# A nanobody against an Xcc1710-like domain

The target was an Xcc1710-like domain-containing protein from Burkholderiales: MKLQPDNSGAHQGITAYGSAFVEVNGIRYTHSIIVMPEGPVRAWPAPSFAALTHACFQDLIQTLSGSAMIELLLFGSGARLRFPSPQLMTPFVERNIALETMDSHAACRTYNILAAEGRRVAAALLVGPDA

The starting binder was a nanobody (VHH) of 121 residues: QVQLVESGGGVVQPGRSLRLSCAASGFTSSGMSMGWYRQAPGKQRELVASIFVAIDQINYADSVKGRFTISRDNSKNTMYLQMNSLKPEDTAVYYCAKKVFLPSGGVYQYWGQGTQVTVSS

Backbone model:
Amino acid sequence: MKLQPDNSGAHQGITAYGSAFVEVNGIRYTHSIIVMPEGPVRAWPAPSFAALTHACFQDLIQTLSGSAMIELLLFGSGARLRFPSPQLMTPFVERNIALETMDSHAACRTYNILAAEGRRVAAALLVGPDA
Amino acid sequence: QVQLVESGGGVVQPGRSLRLSCAASGFTSSGMSMGWYRQAPGKQRELVASIFVAIDQINYADSVKGRFTISRDNSKNTMYLQMNSLKPEDTAVYYCAKKVFLPSGGVYQYWGQGTQVTVSS
């Protein structure tokens, strides 16, 4: 599906997605990624929902800590809405990072709208054939 | 200032229907998301259904999909949960919730007081 992000306040916009990929600024990614309005797209070593570990979320938090301005994390849970265990969410609660869970395609659409509104939003997206 | 008020709970027999309402007041925007949660005795609060406002997307917990329908009437600032084919395991306190971006920055989730739904013979 093609998207038209409004780039008026954001450098990174999601431009397309499909069953096993997400495209950011015309570049296709077939693995899980972290997208923020500023800075490069980062690889997220989280290949699927079933493979989520504390280490995956620690990596995500370290990536977000490099941007102290993030107020909301959108977690894209892959092809279906699935909620991580509460134990995996504890580090976000402890750091007062708000989190919203949705399937990865919904997260792409929501990210574009919020980023275009100037919100300090990050999207952590499960992407790939096993997502 | 801001308030969420649930109504429509009660005691019903299995297989029957109930409709919950959530009236919102004092909010300055449609918010980021809104939804229904429930908490059975001794259990954690769980999401039942949600609407993500920016994309108008509705999601349901697997346990209620096909039986429950979330909707809203923006002209009345009211959200609804139509609950059909009720089962004893649907017995819980049902909470309306709304997430908004705060003017000071960040995101906050407001909760209603809850309405009891009891499904028993």
């Amino acid at each position: 599906m093609k998207l038209q992000p409004d780039n008026s306040g954001a450098h990174q916009g999601i431009t397309a997605y499909g069953s096993a990929f997400v495209e950011v600024n015309g570049i296709r990614y077939t693995h899980s990624i972290i997208v923020m309005p500023e800075g490069p797209v980062r690889a997220w070593p989280a290949p699927s929902f079933a493979a989520l570990t504390h280490a995956c979320f620690q990596d995500l938090i370290q990536t977000l800590s490099g941007s102290a301005m993030i107020e909301l994390l959108l977690f894209g849970s892959g092809a279906r809405l699935r909620f991580p265990s509460p134990q995996l969410m504890t580090p976000f609660v402890e750091r007062n990072i708000a989190l919203e869970t949705m399937d990865s395609h919904a997260a792409c659409r929501t990210y574009n709208i919020l980023a275009a509104e100037g919100r300090r939003v990050a999207a952590a997206l499960l992407v790939g054939p096993d997502a | 200032q801001v308030q969420l008020v649930e109504s429509g709970g009660g005691v019903v027999q299995p297989g029957r229907s109930l409709r919950l309402s959530c009236a919102a007041s004092g909010f300055t925007s449609s918010g980021m998301s809104m939804g229904w949660y429930r908490q059975a005795p001794g259990k954690q609060r769980e999401l039942v259904a949600s609407i993500f406002v920016a994309i108008d997307q509705i999601n349901y917990a697997d346990s209620v999909k096909g039986r429950f329908t979330i909707s809203r009437d923006n002209s009345k600032n009211t959200m609804y949960l139509q609950m059909n084919s009720l089962k004893p395991e649907d017995t819980a306190v049902y909470y309306c919730a709304k997430k908004v971006f705060l003017p000071s920055g960040g995101v906050y989730q407001y909760w209603g007081q809850g309405t009891q739904v009891t499904v028993s013979s």

The site spanned strands, helices and loops. The binder's CDR1 and CDR3 met target strand residues L72 and A98 to E100, with CDR3 also reaching target E71, L114 and R119. CDR2 extended from target E100, M102 and D103 to the helical A106, R109 and I113, while binder L47 and N59 rested on target F83 and L81, respectively.

All structures and binding outcomes here are computational predictions, not assay results. Numbering is sequential along each chain rather than by an antibody scheme, and changes always refer to the binder.

## The loops around target E100

The first candidate, F52->H, was predicted to bind much less strongly than the start, which served as the working design. In CDR2, F52 had lain against target E100 and M102. Histidine is smaller and more polar, and probably made a poorer partner for the methionine, although no reliable pose emerged to confirm this.

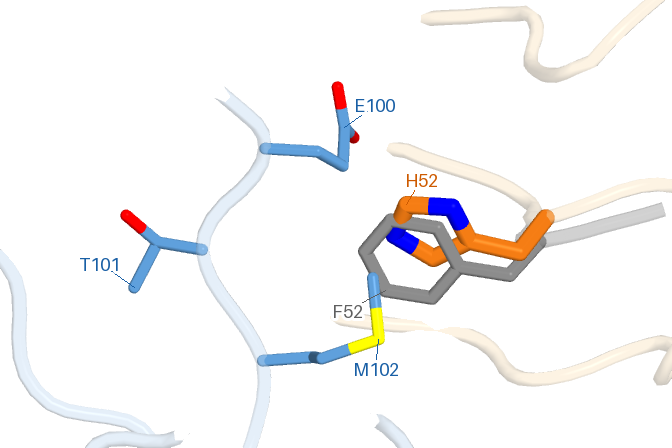
F52->H beside target E100, T101 and M102, with the old side chain gray, the new one orange and target residues blue. Only one of the repeated predictions is pictured each time, with dashes for its possible hydrogen bonds; the description keeps to bonds found in a majority of the models.

For S33->T/F101->S/G106->A, the computed binding was much weaker. Binder S33 had only grazed target E100, whereas F101 had covered target E71, L72, L114 and R119, and the G106 backbone had hydrogen-bonded to target E71. The candidate could not be placed with confidence. Loss of the broad aromatic contact was a plausible cause, but could not be separated from the other changes.

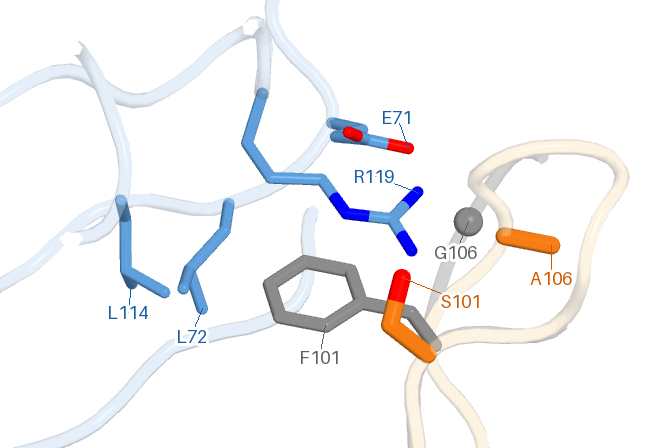
F101->S/G106->A laid onto the earlier pose, near target E71, L72, L114 and R119.

The M32->G/S33->G/K99->L candidate had predicted binding far below that of the working design. Binder K99 had formed a salt bridge with target E100 and a hydrogen bond to the backbone of target L99, while M32 had touched target L72 and E100. A leucine side chain can make neither polar bond, and adjacent glycines may have loosened CDR1. The new contacts remained uncertain.

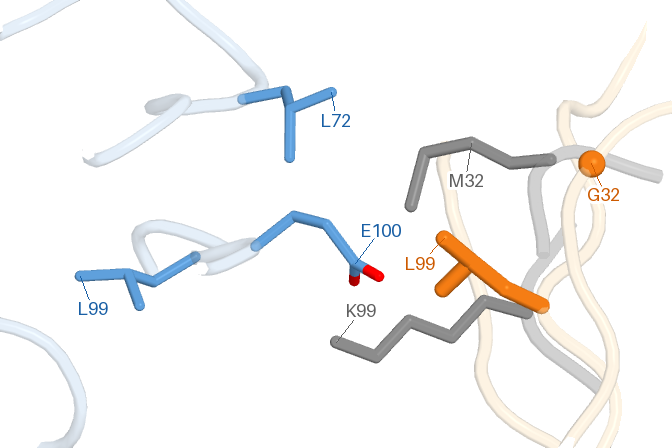
M32->G/K99->L laid onto the earlier pose, near target L72, L99 and E100.

## Along the target's helical face

With I55->R, the nanobody was predicted to bind less strongly than the working design. I55 in CDR2 had leaned on target A106 and R109. No dependable pose was obtained, but replacing a compact hydrophobic group with a long cation beside a target arginine could have both spoiled packing and introduced repulsion.

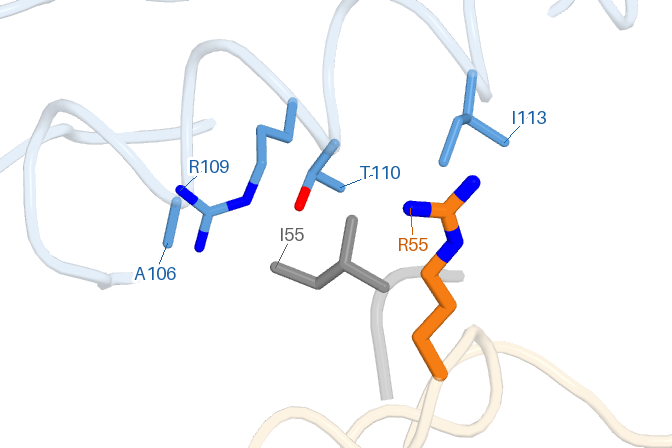
I55->R laid onto the earlier pose, near target A106, R109, T110 and I113.

Computed binding for F101->Y was weaker. The binder's phenyl ring had sat among target L72 and L114 and the charged E71 and R119. Tyrosine adds only a hydroxyl, which may have lacked room or a hydrogen-bond partner there. Without a trustworthy pose, the contacts could not settle the matter.

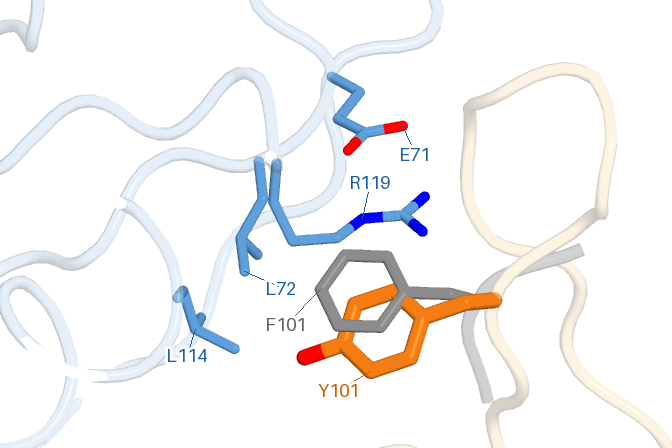
F101->Y among target E71, L72, L114 and R119.

## CDR1 against the target's strands

For the S33->Y candidate, modelled binding was far weaker than that of the working design. Binder S33 had scarcely reached target E100, but a lightly engaged residue does not necessarily have free space around it. The candidate had no well-defined pose, and the bulky ring may have crowded the target or the neighbouring binder loops.

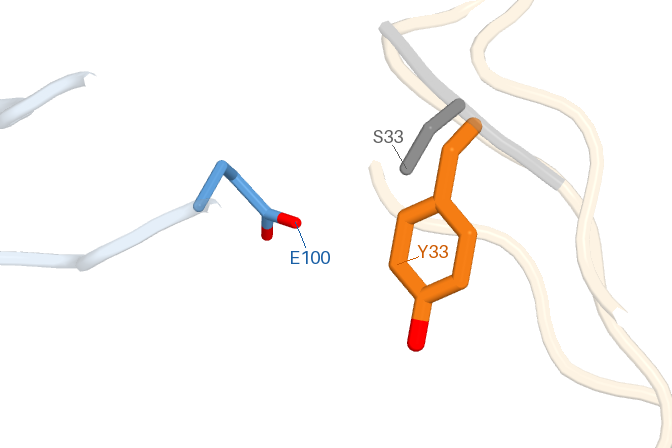
S33->Y beside target E100.

The M32->L candidate was predicted to bind much more strongly than the working design, and replaced it. Methionine had touched target L72 and E100, whereas leucine kept only the contact with L72. Branched and less flexible, leucine may have fitted this hydrophobic spot with less loss of freedom. Neighbouring binder S33 also hydrogen-bonded to target E100 in this design, although the contacts alone did not explain so large a gain.

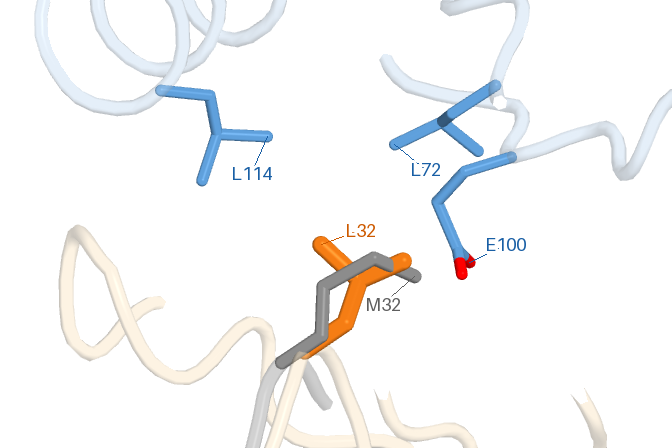
M32->L beside target L72, E100 and L114.

## CDR2 and CDR3 across strand and helix

For K99->R/V107->L/Y108->E, computed binding was weaker than that of the new working design. Arginine preserved lysine's bonds to target L99 and E100, and binder L107 reached target L72 as well as A98. Position 108 had no lasting target contact before or after. Elsewhere, binder L32 gained contact with target E100, while S33 lost its hydrogen bond to it. That loss, or the added negative charge facing a partly acidic site, may have outweighed the extra packing.

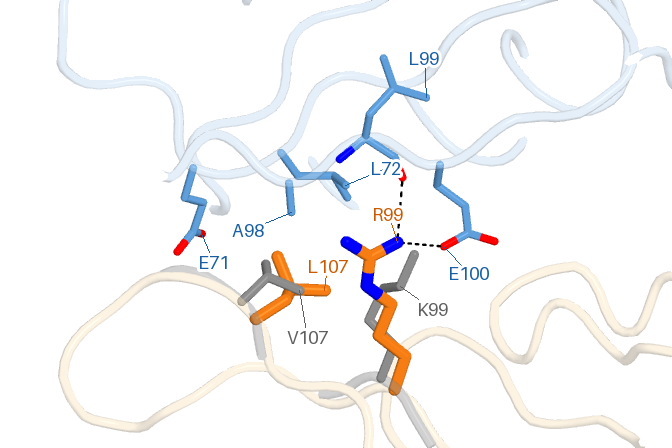
K99->R/V107->L with target E71, L72, A98, L99 and E100.

The A54->L/K99->R/F101->W candidate had stronger predicted binding than the working design, and all three changes were carried forward alongside L32. Binder A54 had touched only target I113, and leucine extended to L114 too. R99 retained lysine's polar bonds, while W101 kept target E71, L72 and R119 but gave up L114. Binder L32 now met target L114, and F52 exchanged target E100 for A106. Fuller coverage of the hydrophobic helical surface was a reasonable explanation, though this candidate isolated no single change.

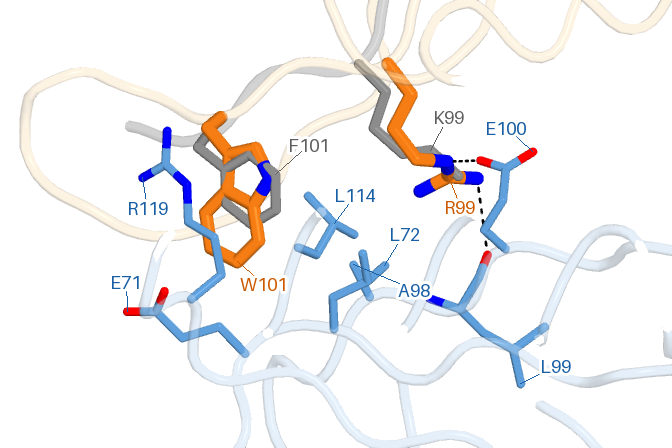
K99->R/F101->W with target E71, L72, L99, E100, L114 and R119.

With F52->Y/I55->L/G106->A, the nanobody was expected to bind far less strongly than this working design. Binder F52 had contacted target M102 and A106, I55 had contacted target A106 and R109, and the G106 backbone had bonded to target E71. Each change was chemically modest, yet together they left no reliable pose, suggesting a close steric or backbone requirement at one or more of these positions.

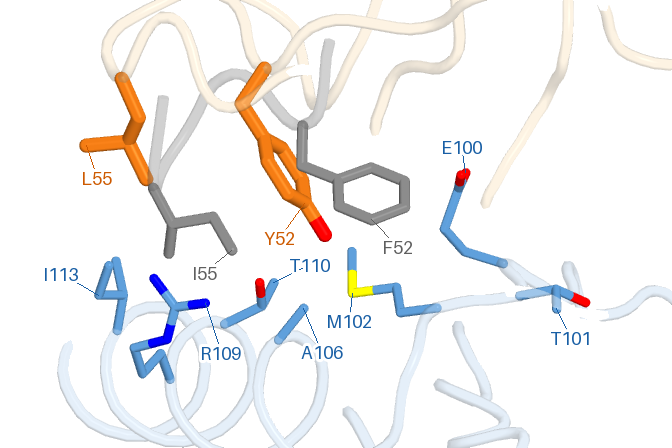
F52->Y/I55->L laid onto the earlier pose, near target M102, A106 and R109.

Computed binding for W101->F was essentially unaltered, and the working design kept tryptophan. Phenylalanine held target E71, L72 and R119 and regained L114, while binder L32 traded target L114 for E100. Either ring therefore seemed adequate, which implied that the earlier gain came mainly from A54->L, K99->R or the pair.

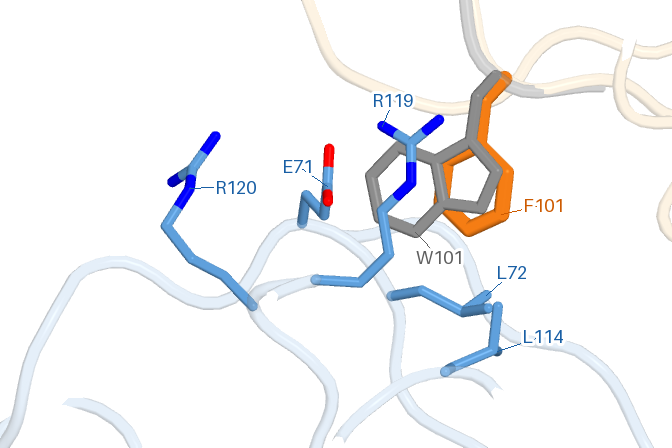
W101->F among target E71, L72, L114, R119 and R120.

For the S33->E/F52->I/G106->E candidate, predicted binding fell far below that of the working design. Binder S33 and G106 had hydrogen-bonded to target E100 and E71, respectively, so each new glutamate risked facing a like charge. Isoleucine also removed the flat ring that had lain on target M102 and A106. Any of these could have contributed, as the bound arrangement was unresolved.

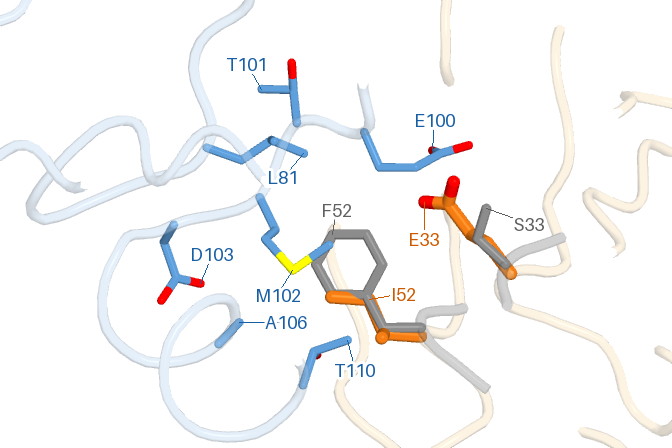
S33->E/F52->I near target E100, M102, D103 and A106.

The L32->Y/F52->L/W101->T candidate was predicted to bind much less strongly than the working design. Binder L32 had rested on target L114, F52 on target M102 and A106, and W101 on target E71, L72 and R119. No convincing pose was found. The changes probably disturbed the fit by adding bulk in CDR1 while stripping aromatic surface from the other loops.

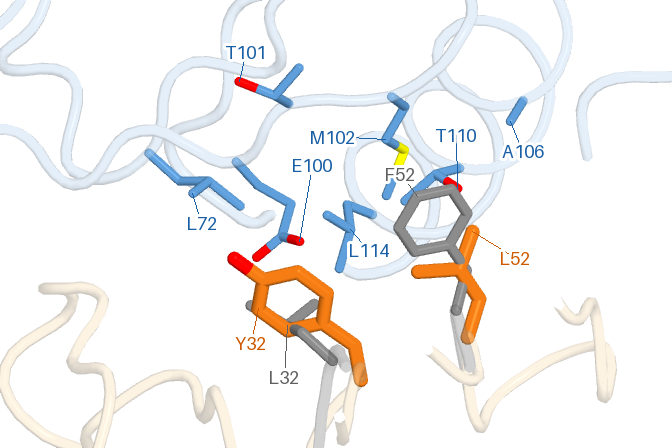
L32->Y/F52->L laid onto the earlier pose, near target L72, M102, A106 and L114.

## The polar contacts and their hydrophobic neighbours

For R99->S/G106->E/V107->I, computed binding was much weaker. Serine kept neither of arginine's bonds to target L99 and E100. Binder E106 merely touched target E71, and the backbone hydrogen bond passed to I107, which lay against target E71 and L72 rather than L72 and A98.

The whole nanobody shifted. Binder F52 gained target E100 and T110, and I55 gained target M102, but L32, S33 and L47 lost their respective interactions with target L114, E100 and F83. The polar anchor at binder position 99 may have helped hold the loops in register, though it was not changed alone.

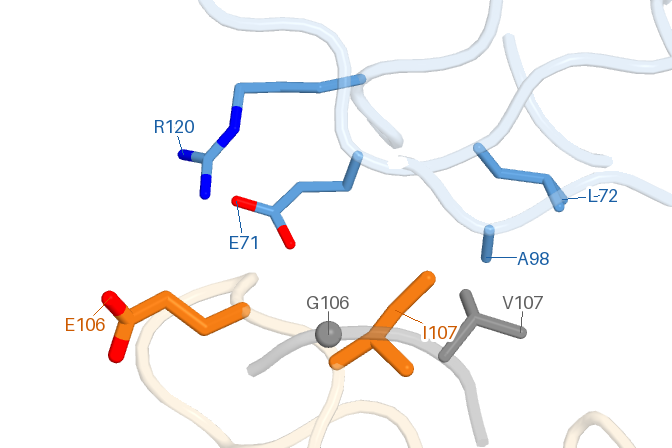
G106->E/V107->I with target E71, L72, A98 and R120.

The S33->N/F52->Q/I55->W candidate had far weaker modelled binding than the working design. Binder S33 had bonded to target E100, while F52 and I55 had together covered target M102, A106 and R109. The new side chains could not be located reliably. Glutamine presumably suited that largely nonpolar patch poorly, and tryptophan may have been too large against the helix.

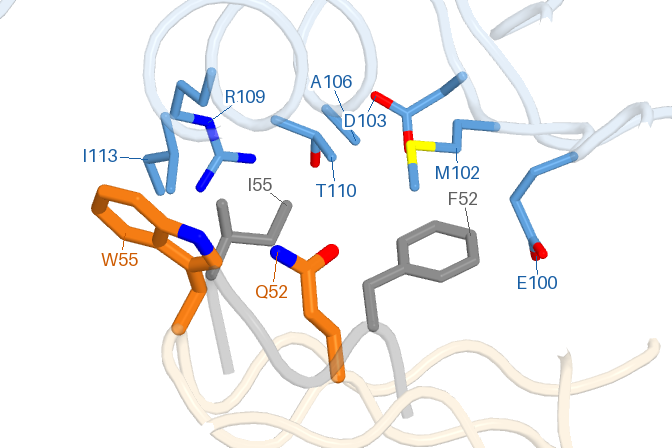
F52->Q/I55->W laid onto the earlier pose, near target M102, A106, R109 and I113.

With S33->R/Q57->A/W101->F, the nanobody was predicted to bind less strongly than the working design. Binder R33 replaced the hydrogen bond to target E100 with a salt bridge, but A57 lost glutamine's hydrogen bonds to target D103 and R109. F101 again added target L114, while binder L47 and F52 parted from target F83 and A106. Since W101->F alone had been about neutral, the cost probably lay at position 33, position 57 or both.

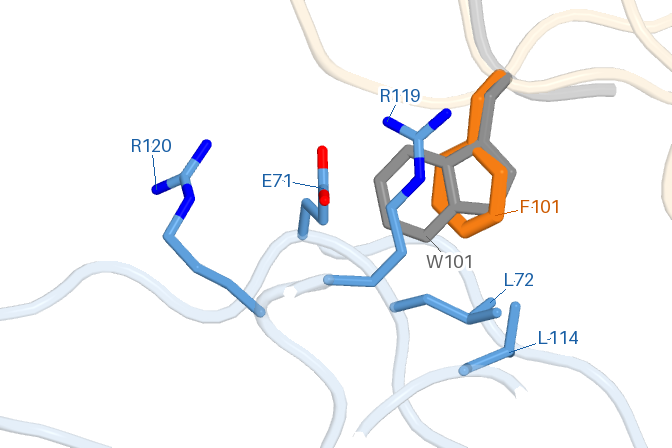
W101->F beside target E71, L72, L114, R119 and R120.

Computed binding for S33->D/L54->I/I55->W was much weaker. Aspartate put a negative charge where binder S33 had bonded to target E100. L54 had covered target I113 and L114, and I55 target A106 and R109, so altered branching and added bulk may also have upset the fit along the helix. No secure pose was available to distinguish these effects.

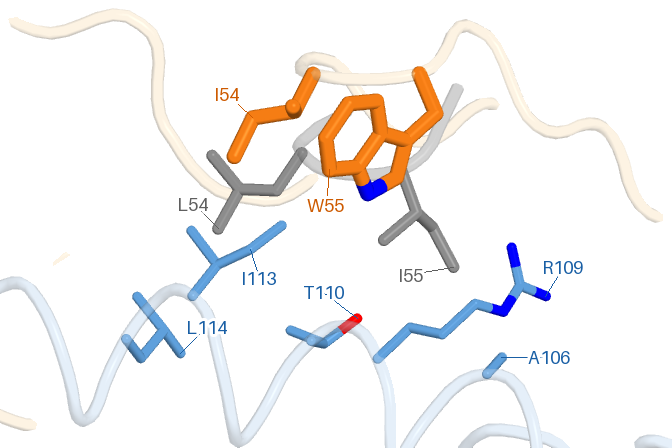
L54->I/I55->W laid onto the earlier pose, near target A106, R109, I113 and L114.

## The interface as a whole

The best design in the series carried M32->L/A54->L/K99->R/F101->W: QVQLVESGGGVVQPGRSLRLSCAASGFTSSGLSMGWYRQAPGKQRELVASIFVLIDQINYADSVKGRFTISRDNSKNTMYLQMNSLKPEDTAVYYCAKRVWLPSGGVYQYWGQGTQVTVSS

It was predicted to bind far more strongly than the start, and its interface was modelled with moderate confidence.

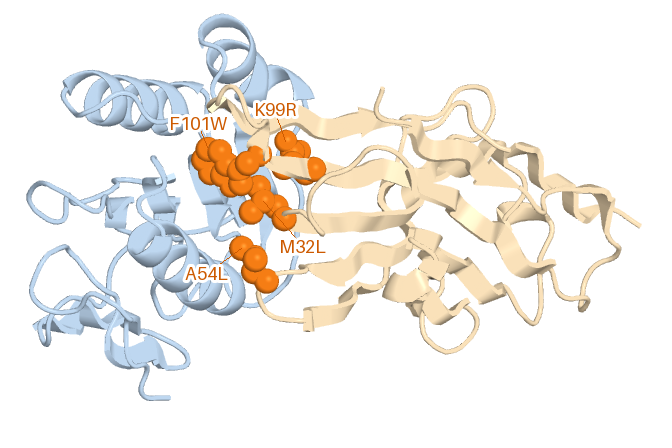
The whole final complex, with the target pale blue, the binder pale orange and side chains that differ from the start as orange spheres.

The predictions favored a binder with closely fitted hydrophobic side chains: leucine at 32 near target L72 and L114, phenylalanine at 52 on target M102, isoleucine at 55 against target A106 and R109, and phenylalanine or tryptophan at 101. Leucine at 54, over target I113 and L114, belonged to a favored combination but was never assessed alone.

Around this packing, they favored arginine or lysine at binder position 99 and a small serine at 33, both facing target E100. Glutamine at 57 bonded to target D103 and R109, and glycine at 106 to target E71, although the evidence for both came from combined changes.

The predictions disfavored histidine at 52, arginine at 55 and tyrosine at 33 or 101. Less directly, they argued against acidic residues facing target E71 or E100, a bulky ring at 55, and giving up established hydrogen bonds for additional packing.